The site on the sulfurtransferase-like protein YedF from Eubacteriales posed a mixed chemical problem. Exposed phenylalanines and a leucine lay among charged and polar groups, so an antibody Fv had to cover greasy surface while finding partners for any polar atoms it buried. No experiment stands behind these structures or outcomes; all are predictions.

Target: MKNESDPKLVILISKDAMGDGSKELGRILIKSYLATLVDLPQTPSHLIFVNAGVFLTAKDSAVLEDLKDLEAKGTRILSCGTCINFFELGEPAVGTVSNMQTISGLMASAERLISL

Starting Fv: VH: QVQLVQSGAEVKKPGASVKLSCKASGYDFDELNLHWVRQAPGQSLEWLGWINQERDFTQYSQKFQDRVTITRDTSARTSYMELSSLRSGDTAVYFCARTGAVSLNNALEYWGKGTLVTVSS VL: DIQMTQSPDSLAVSLGERATINCKSSQSLLFEEEGKDFLAWYQQKPGQPPKVLIYWGSTRESGVPDRFSASGSGTDFTLTISSLQAADVAVYYCHQNHNSTRTFGQGTKVEIK

The two are predicted to dock like this:
């Protein structure tokens, strides 16, 4: 089982869309981005979902298959527990529930952090 | 003040569909989920599902997922619940409900008055 | 689905006496990060929608009289009315919101003896 001891590329996703312009376009873009990550030679070590980003790991999310493919390639997928509770989403359909202490540690120790 | 105004009573025959509405008004709760819950006469409450109106995202009860559809009209601040393939066991009062503001408790603090749906031949 | 079982189904209590309602879930409702339970108690009177009494397992909602109290954690929960009043005649439900599937107990009808 992989763990958090070696965070290399960590991607923090704080919204259920990419960018702040059009919501409709932003939803298309975040799906395209995650699908593209699946096909890259090197996948991120961690994807971390906070705030409205936790909708992306929830049951019936449009990006679940892409996230499952990333998880199958070894990406650790973490969703903020407080955020899940706020939005009433329940158990994520992919990845695991995490807390801010773990998330903060990964962000602070990442070799490279991308924040979306 | 949060108010949930529901559409009027419906009488339907078995096999039909019903579409109920719930109009939300109030300042504090636009990002909170709107839930649908029903209660058959003399029975307990059954949760049907919720919609996050802002994100157009839904979750459904496993029991009802094949027959229930929850939608919204963003400009009208209105949610709709449609139940298809009605049977006599669907006779119930259908409520819409929301959680309170800024609360992590997720208790359903605001309820509509309910809409009676009667299914009879 | 998390099953919620209440006991008893009905309860007759003299005015001023204690009423006790039990609720059991098929899975733990504990939110470990906060040390609180995803459990609420509702009161419902005829012809009305439910009214929340208790949330987080034991926290009284604003405006609810202190004769209502709740205890328990994990899978076993109790609602207590310390001195029953006429206004407390109602059906009481426990409700879990631990996951996306929300479920209510079957209800407990409280009547005056």
């Amino acid at each position: 089982m992989k763990n958090e001891s070696d965070p290399k590329l960590v991607i923090l996703i704080s919204k259920d869309a990419m960018g702040d312009g059009s919501k409709e376009l932003g939803r298309i873009l975040i799906k395209s981005y995650l699908a593209t990550l699946v096909d890259l030679p090197q996948t991120p070590s961690h994807l971390i979902f906070v705030n409205a980003g936790v909708f992306l790991t929830a049951k019936d999310s449009a990006v679940l298959e892409d996230l499952k493919d990333l998880e199958a390639k070894g990406t650790r997928i973490l969703s903020c527990g407080t955020c899940i509770n706020f939005f009433e989403l329940g158990e994520p359909a992919v990845g695991t529930v995490s807390n801010m202490q773990t998330i903060s540690g990964l962000m602070a120790s990442a070799e490279r952090l991308i924040s979306l | 003040q949060v108010q949930l105004v529901q559409s009027g009573a419906e009488v339907k025959k078995p096999g039909a569909s019903v579409k109920l509405s719930c109009k939300a008004s109030g300042y504090d709760f636009d990002e909170l989920n709107l839930h649908w819950v029903r209660q058959a006469p003399g029975q307990s409450l059954e949760w049907l599902g919720w919609i996050n109106q802002e994100r157009d995202f839904t979750q459904y009860s496993q029991k009802f997922q094949d027959r229930v559809t929850i939608t919204r009209d963003t400009s009208a601040r209105t949610s709709y619940m449609e139940l298809s393939s009605l049977r006599s066991g669907d006779t119930a009062v259908y409520f819409c409900a929301r959680t309170g503001a800024v609360s992590l408790n997720n208790a359903l603090e605001y309820w509509g008055k309910g809409t009676l749906v009667t299914v009879s031949s | 689905d998390i099953q919620m079982t209440q006991s008893p189904d009905s309860l007759a209590v003299s005015l001023g006496e204690r009423a006790t309602i039990n609720c059991k879930s098929s899975q733990s409702l504990l939110f470990e990060e906060e040390g609180k339970d995803f459990l609420a108690w509702y009161q419902q009177k005829p012809g009305q929608p439910p009214k929340v009494l208790i949330y987080w397992g034991s926290t009284r909602e604003s405006g609810v009289p202190d004769r209502f109290s709740a205890s328990g954690s994990g899978t076993d929960f109790t609602l207590t009315i310390s001195s029953l009043q006429a206004a407390d005649v109602a059906v009481y439900y426990c409700h879990q919101n631990h996951n996306s599937t929300r479920t209510f107990g079957q209800g407990t009808k409280v009547e005056i003896k």

Numbering runs sequentially along each chain. Binder residues are marked heavy or light, and all others belong to the target.

## Round 1: light 33

Light E33H replaced a CDR-L1 glutamate that packed against Asn99. With it, the binder was expected to bind more tightly, and this design became the current lead. The histidine rested on Gly81 and Val97, a patch that probably suited a ring better than a carboxylate.

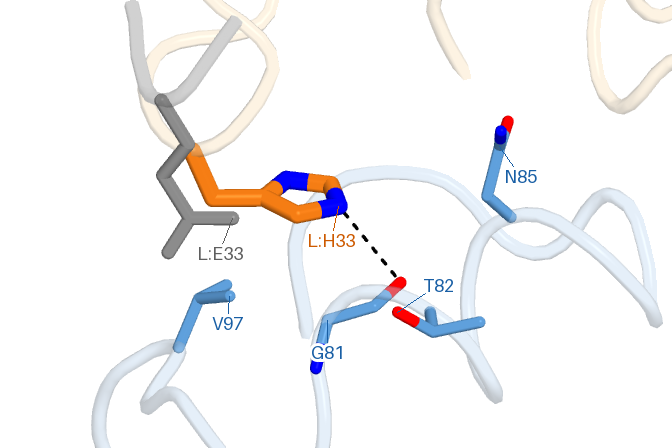
Light E33H near Gly81 and Val97, with the old side chain gray, the new one orange and target residues blue. The close-ups each come from a single predicted structure, whose polar contacts are dashed; the text follows the consensus of the predictions, so the two can differ.

## Round 2: light 31 and 100

Light F31Y changed a ring that grazed Ile84, Asn85 and Glu91, and light S100K a serine lying against Leu89. The predicted interface was worse than the current lead's, and both edits were dropped. The tyrosine packed on Asn85, but the lysine found no lasting partner, perhaps fitting poorly beside leucine.

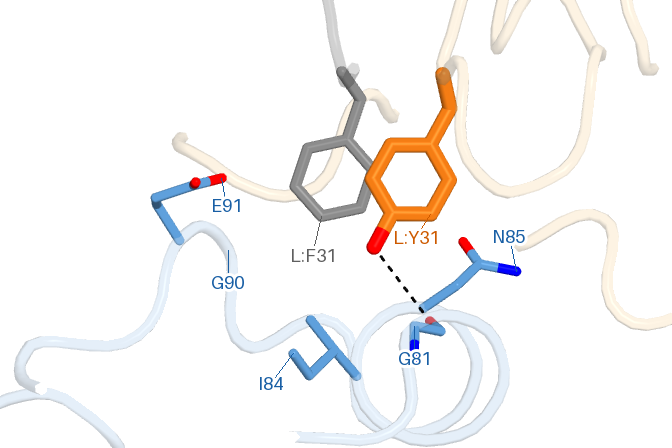
Light F31Y near Ile84, Asn85 and Glu91.

## Round 3: heavy 54 and 55

Heavy E54W and R55Q replaced CDR-H2 residues salt-bridged to Lys23 and Asp16, respectively. Computed binding came out weaker, so neither was kept. The new residues made backbone hydrogen bonds and the glutamine still touched Phe55, which apparently did not repay the loss of both charge pairs.

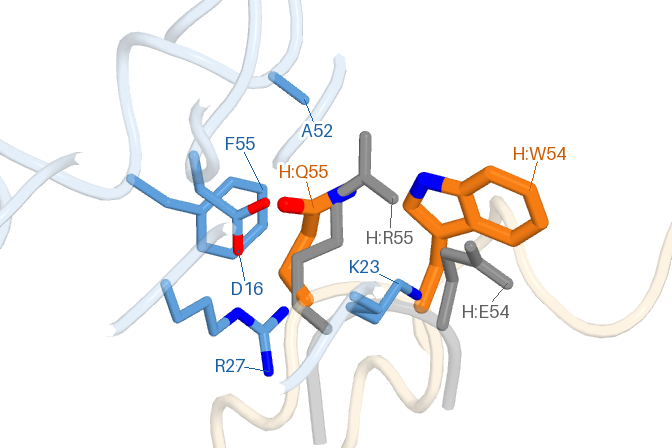
Heavy E54W and R55Q near Asp16, Lys23, Arg27 and Phe55.

## Round 4: heavy 50 and light 31

Heavy W50Y replaced a tryptophan packed on Leu89, while light F31L changed the ring near Asn85. The binder was expected to bind far less tightly, and the current lead stood. The tyrosine hydrogen-bonded to the backbone of Phe87 and Glu88, and the leucine only brushed Asn85. Lost packing on Leu89 and a lost salt bridge to Lys23 may both have mattered.

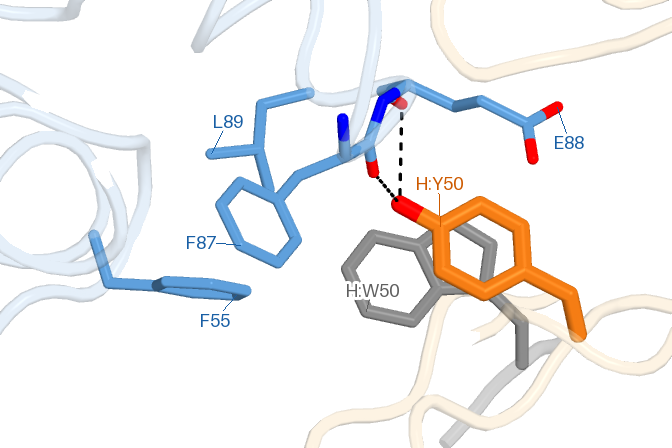
Heavy W50Y near Phe87, Glu88 and Leu89.

## Round 5: light 100 and 102

Light S100G and R102Y changed the CDR-L3 serine against Leu89 and the arginine salt-bridged to Glu88. The modelled interface was about equal to the current lead's, which stayed. The glycine made little contact, while the tyrosine hydrogen-bonded to Glu88. A neutral donor seemed tolerable here, though contacts gained elsewhere may have compensated.

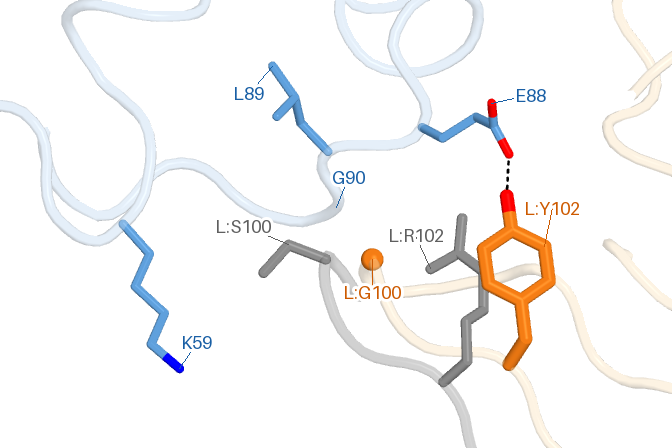
Light S100G and R102Y near Glu88 and Leu89.

## Round 6: heavy 55 and light 31

Heavy R55Y replaced the arginine that paired with Asp16 and touched Phe55; light F31N replaced the ring skimming Asn85. Predicted binding came out stronger, and both edits entered the current lead. The tyrosine packed against Ala52, Phe55 and Phe87, and the asparagine hydrogen-bonded to Asn85. Each plausibly matched its surroundings, ring with rings and amide with amide, but their shares could not be separated.

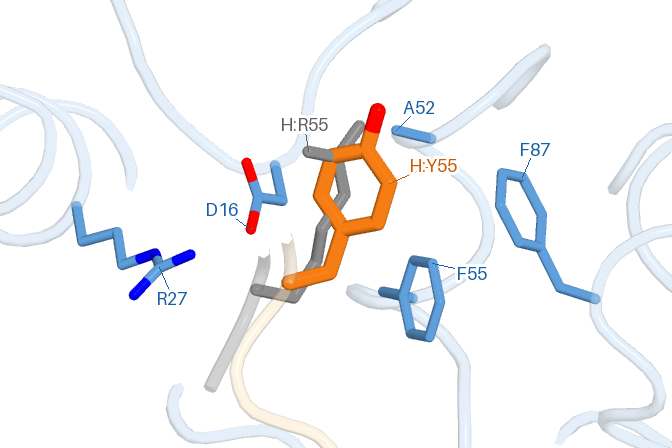
Heavy R55Y near Ala52, Phe55 and Phe87.

## Round 7: heavy 106 and light 31

Heavy N106L and light N31F replaced two asparagines bonded to Asn85, the heavy one through that residue's backbone. The binder was expected to bind much less tightly, and both were discarded. The leucine packed on Asn85 and Glu88, and the phenylalanine on Val97. Neither side chain could hydrogen-bond, which probably left this polar patch poorly satisfied.

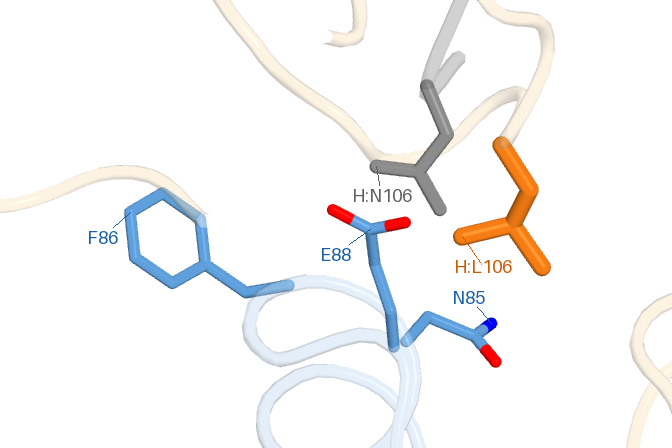
Heavy N106L near Asn85, Phe86 and Glu88.

## Round 8: heavy 32 and light 38

Heavy L32Y and light F38Y changed residues packed on Phe86 and Asn85, respectively. The predicted interface was far worse, leaving the current lead in place. Both contacts survived, and light Tyr38 added a hydrogen bond to Asn85. However, light His33 lost its hold on Gly81 and Thr82, suggesting that the added bulk disturbed the fit.

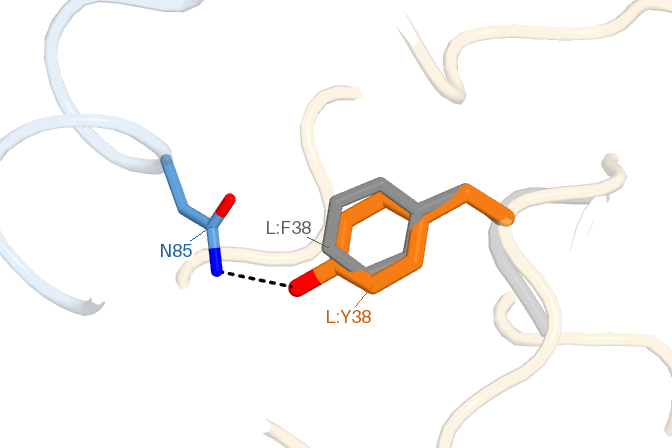
Light F38Y beside Asn85.

## Round 9: heavy 32 and light 31

Heavy L32F replaced the leucine on Phe86, and light N31R the asparagine bonded to Asn85. Computed binding came out far weaker, and neither edit was retained. The phenylalanine still touched Phe86, while the arginine bonded to Asn85 and the Leu89 backbone. Those contacts did not explain the drop, although several shifted elsewhere and crowding was possible.

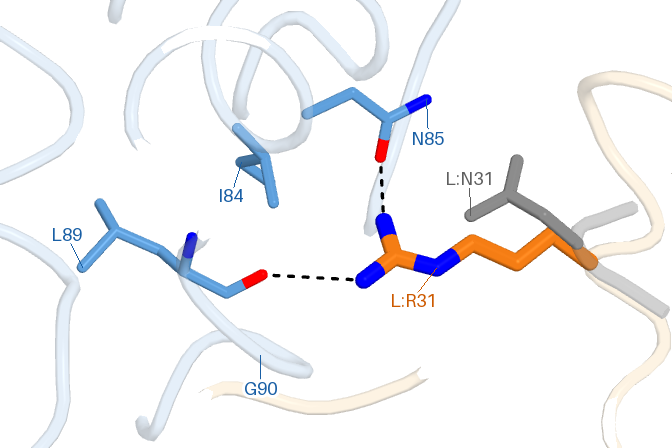
Light N31R near Asn85 and Leu89.

## Round 10: heavy 55 and 104

Heavy Y55D replaced the ring against Ala52, Phe55 and Phe87, and heavy L104A shortened a leucine on Phe86. The binder was expected to bind far less tightly, so the current lead remained. The complex could not be modelled reliably. Losing two hydrophobic contacts and placing an acid near Asp16 were plausible causes, but only conjecture.

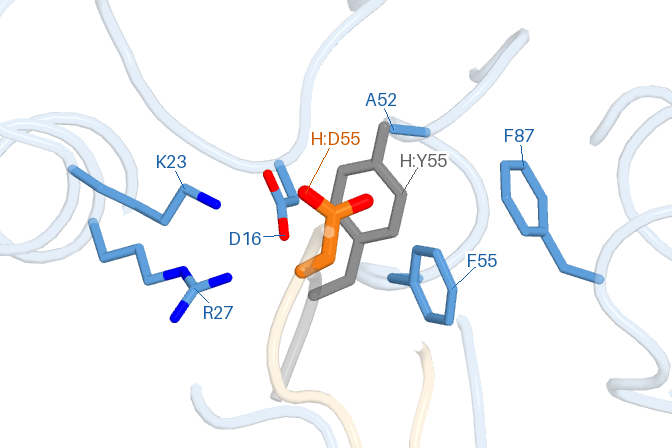
Heavy Y55D with Asp16, Ala52, Phe55 and Phe87.

## Round 11: heavy 57 and 106

Heavy F57Y changed a ring lying on Phe55, Ala58 and Leu89; heavy N106K changed the asparagine touching Glu88 and the Asn85 backbone. The predicted interface was better, making this the current lead. The tyrosine kept its packing and added a hydrogen bond to the Lys59 backbone. The lysine bonded to the Phe86 backbone and lay against Phe86 and Glu88, where its positive charge may have helped.

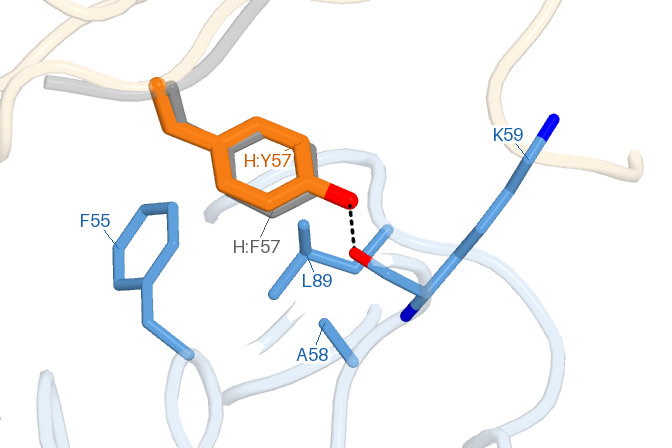
Heavy F57Y near Phe55, Ala58, Lys59 and Leu89.

## Round 12: light 34

Light E34S shortened a glutamate that only skirted Thr82 and Asn85. Modelled binding came out about equal, and the edit was not adopted. The serine merely brushed Asn85, so this position probably contributed little.

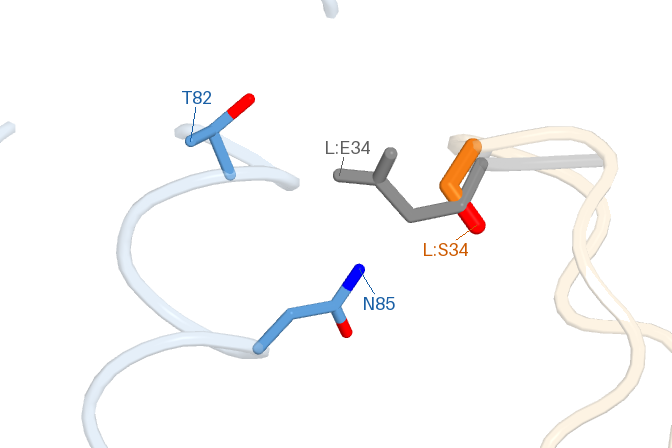
Light E34S near Thr82 and Asn85.

## Round 13: heavy 33 and 59

Heavy N33H replaced an asparagine bonded to Glu88 and the Phe87 backbone, and heavy Q59K a glutamine grazing Lys59. The binder was expected to bind much less tightly, and both were dropped. The histidine kept the backbone bond, but both it and heavy His35 lacked bonds to Glu88, and the lysine had no stable contact. The larger ring may have disrupted the donors around that carboxylate.

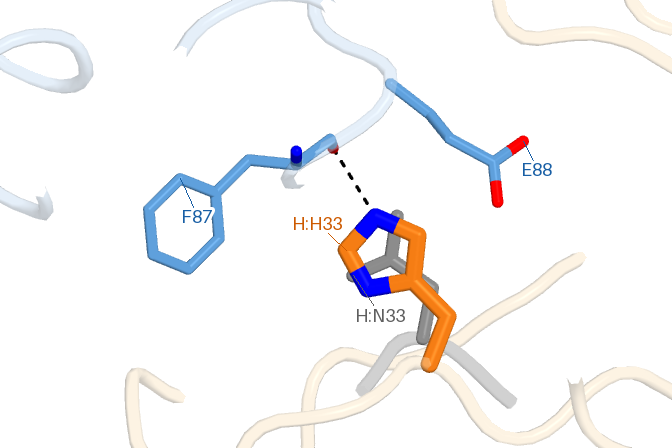
Heavy N33H beside Phe87 and Glu88.

## Round 14: heavy 59 and light 99

Heavy Q59R changed the glutamine near Lys59, and light N99Q an asparagine at the fringe of Glu88 and Gly90. The computed interface was better, and the pair joined the current lead. The arginine hydrogen-bonded to the Lys59 backbone, while heavy Tyr57 gave up that role and bonded to Asp16. Light Gln99 remained peripheral, so the gain plausibly came from this rearrangement, though neither edit was tried alone.

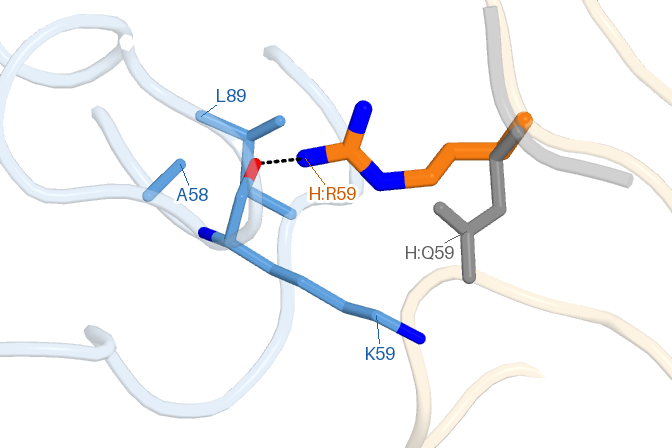
Heavy Q59R near Ala58, Lys59 and Leu89.

## Round 15: heavy 106 and light 34

Heavy K106Y replaced the lysine on Phe86 and Glu88, and light E34H the glutamate skirting Thr82 and Asn85. Predicted binding came out weaker, and the current lead stood. The histidine hardly engaged the target. The tyrosine packed on Asn85 and Phe86 but lost the backbone bond and the Glu88 contact, suggesting that a flexible donor fitted better.

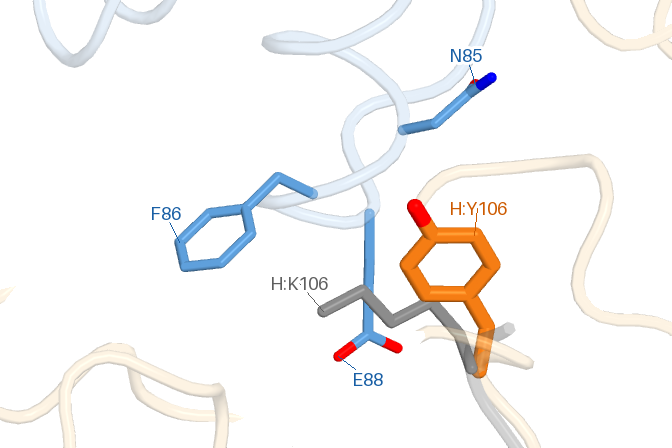
Heavy K106Y near Asn85, Phe86 and Glu88.

## Round 16: light 102

Light R102K replaced the arginine salt-bridged to Glu88. The binder was expected to bind about as tightly, so the arginine stayed. The lysine preserved the salt bridge and added a bond to the Glu88 backbone, perhaps offset by heavy Lys106 losing contact with Phe86.

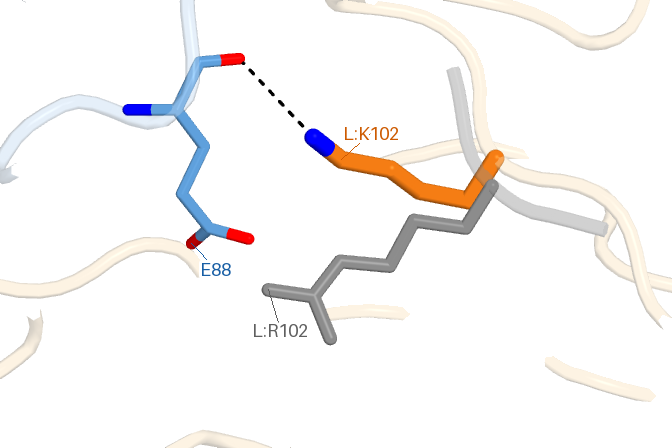
Light R102K beside Glu88.

## The final design

The best design came from round 14 and carried heavy R55Y, F57Y, Q59R and N106K with light F31N, E33H and N99Q. Its interface was confidently modelled, and its predicted binding was far stronger than at the start.

Final Fv: VH: QVQLVQSGAEVKKPGASVKLSCKASGYDFDELNLHWVRQAPGQSLEWLGWINQEYDYTRYSQKFQDRVTITRDTSARTSYMELSSLRSGDTAVYFCARTGAVSLNKALEYWGKGTLVTVSS VL: DIQMTQSPDSLAVSLGERATINCKSSQSLLNEHEGKDFLAWYQQKPGQPPKVLIYWGSTRESGVPDRFSASGSGTDFTLTISSLQAADVAVYYCHQNHQSTRTFGQGTKVEIK

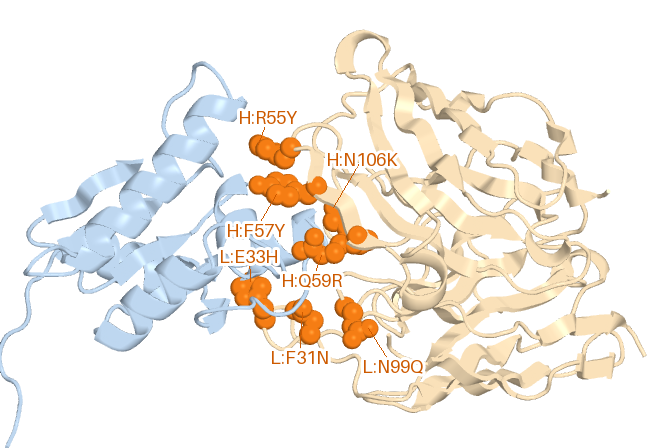
The final complex, with the target pale blue, the binder pale orange and side chains changed from the start as orange spheres.

## What the target wants

The predictions favored hydrophobic cover for the target's nonpolar residues: tyrosines at heavy 55 and 57 around Phe55, tryptophan at heavy 50 on Leu89, and leucines at heavy 32 and 104 on Phe86. Around Glu88 they favored donors, with asparagine at heavy 33, histidine at heavy 35, lysine at heavy 106 and arginine or lysine at light 102. Asn85 was best served by a small amide at light 31 and phenylalanine at light 38. Histidine at light 33 against Gly81 and Val97 was the only gain isolated by a single edit. Heavy Glu54 pairing with Lys23 and heavy Arg59 reaching the Lys59 backbone completed the interface.

The predictions disfavored aromatics at heavy 32, bulky residues at light 31, leucine or tyrosine at heavy 106, and trading hydrophobic contacts for small or acidic side chains, although all of that evidence came from paired edits. An added hydrogen bond did not reliably help when neighboring contacts were lost.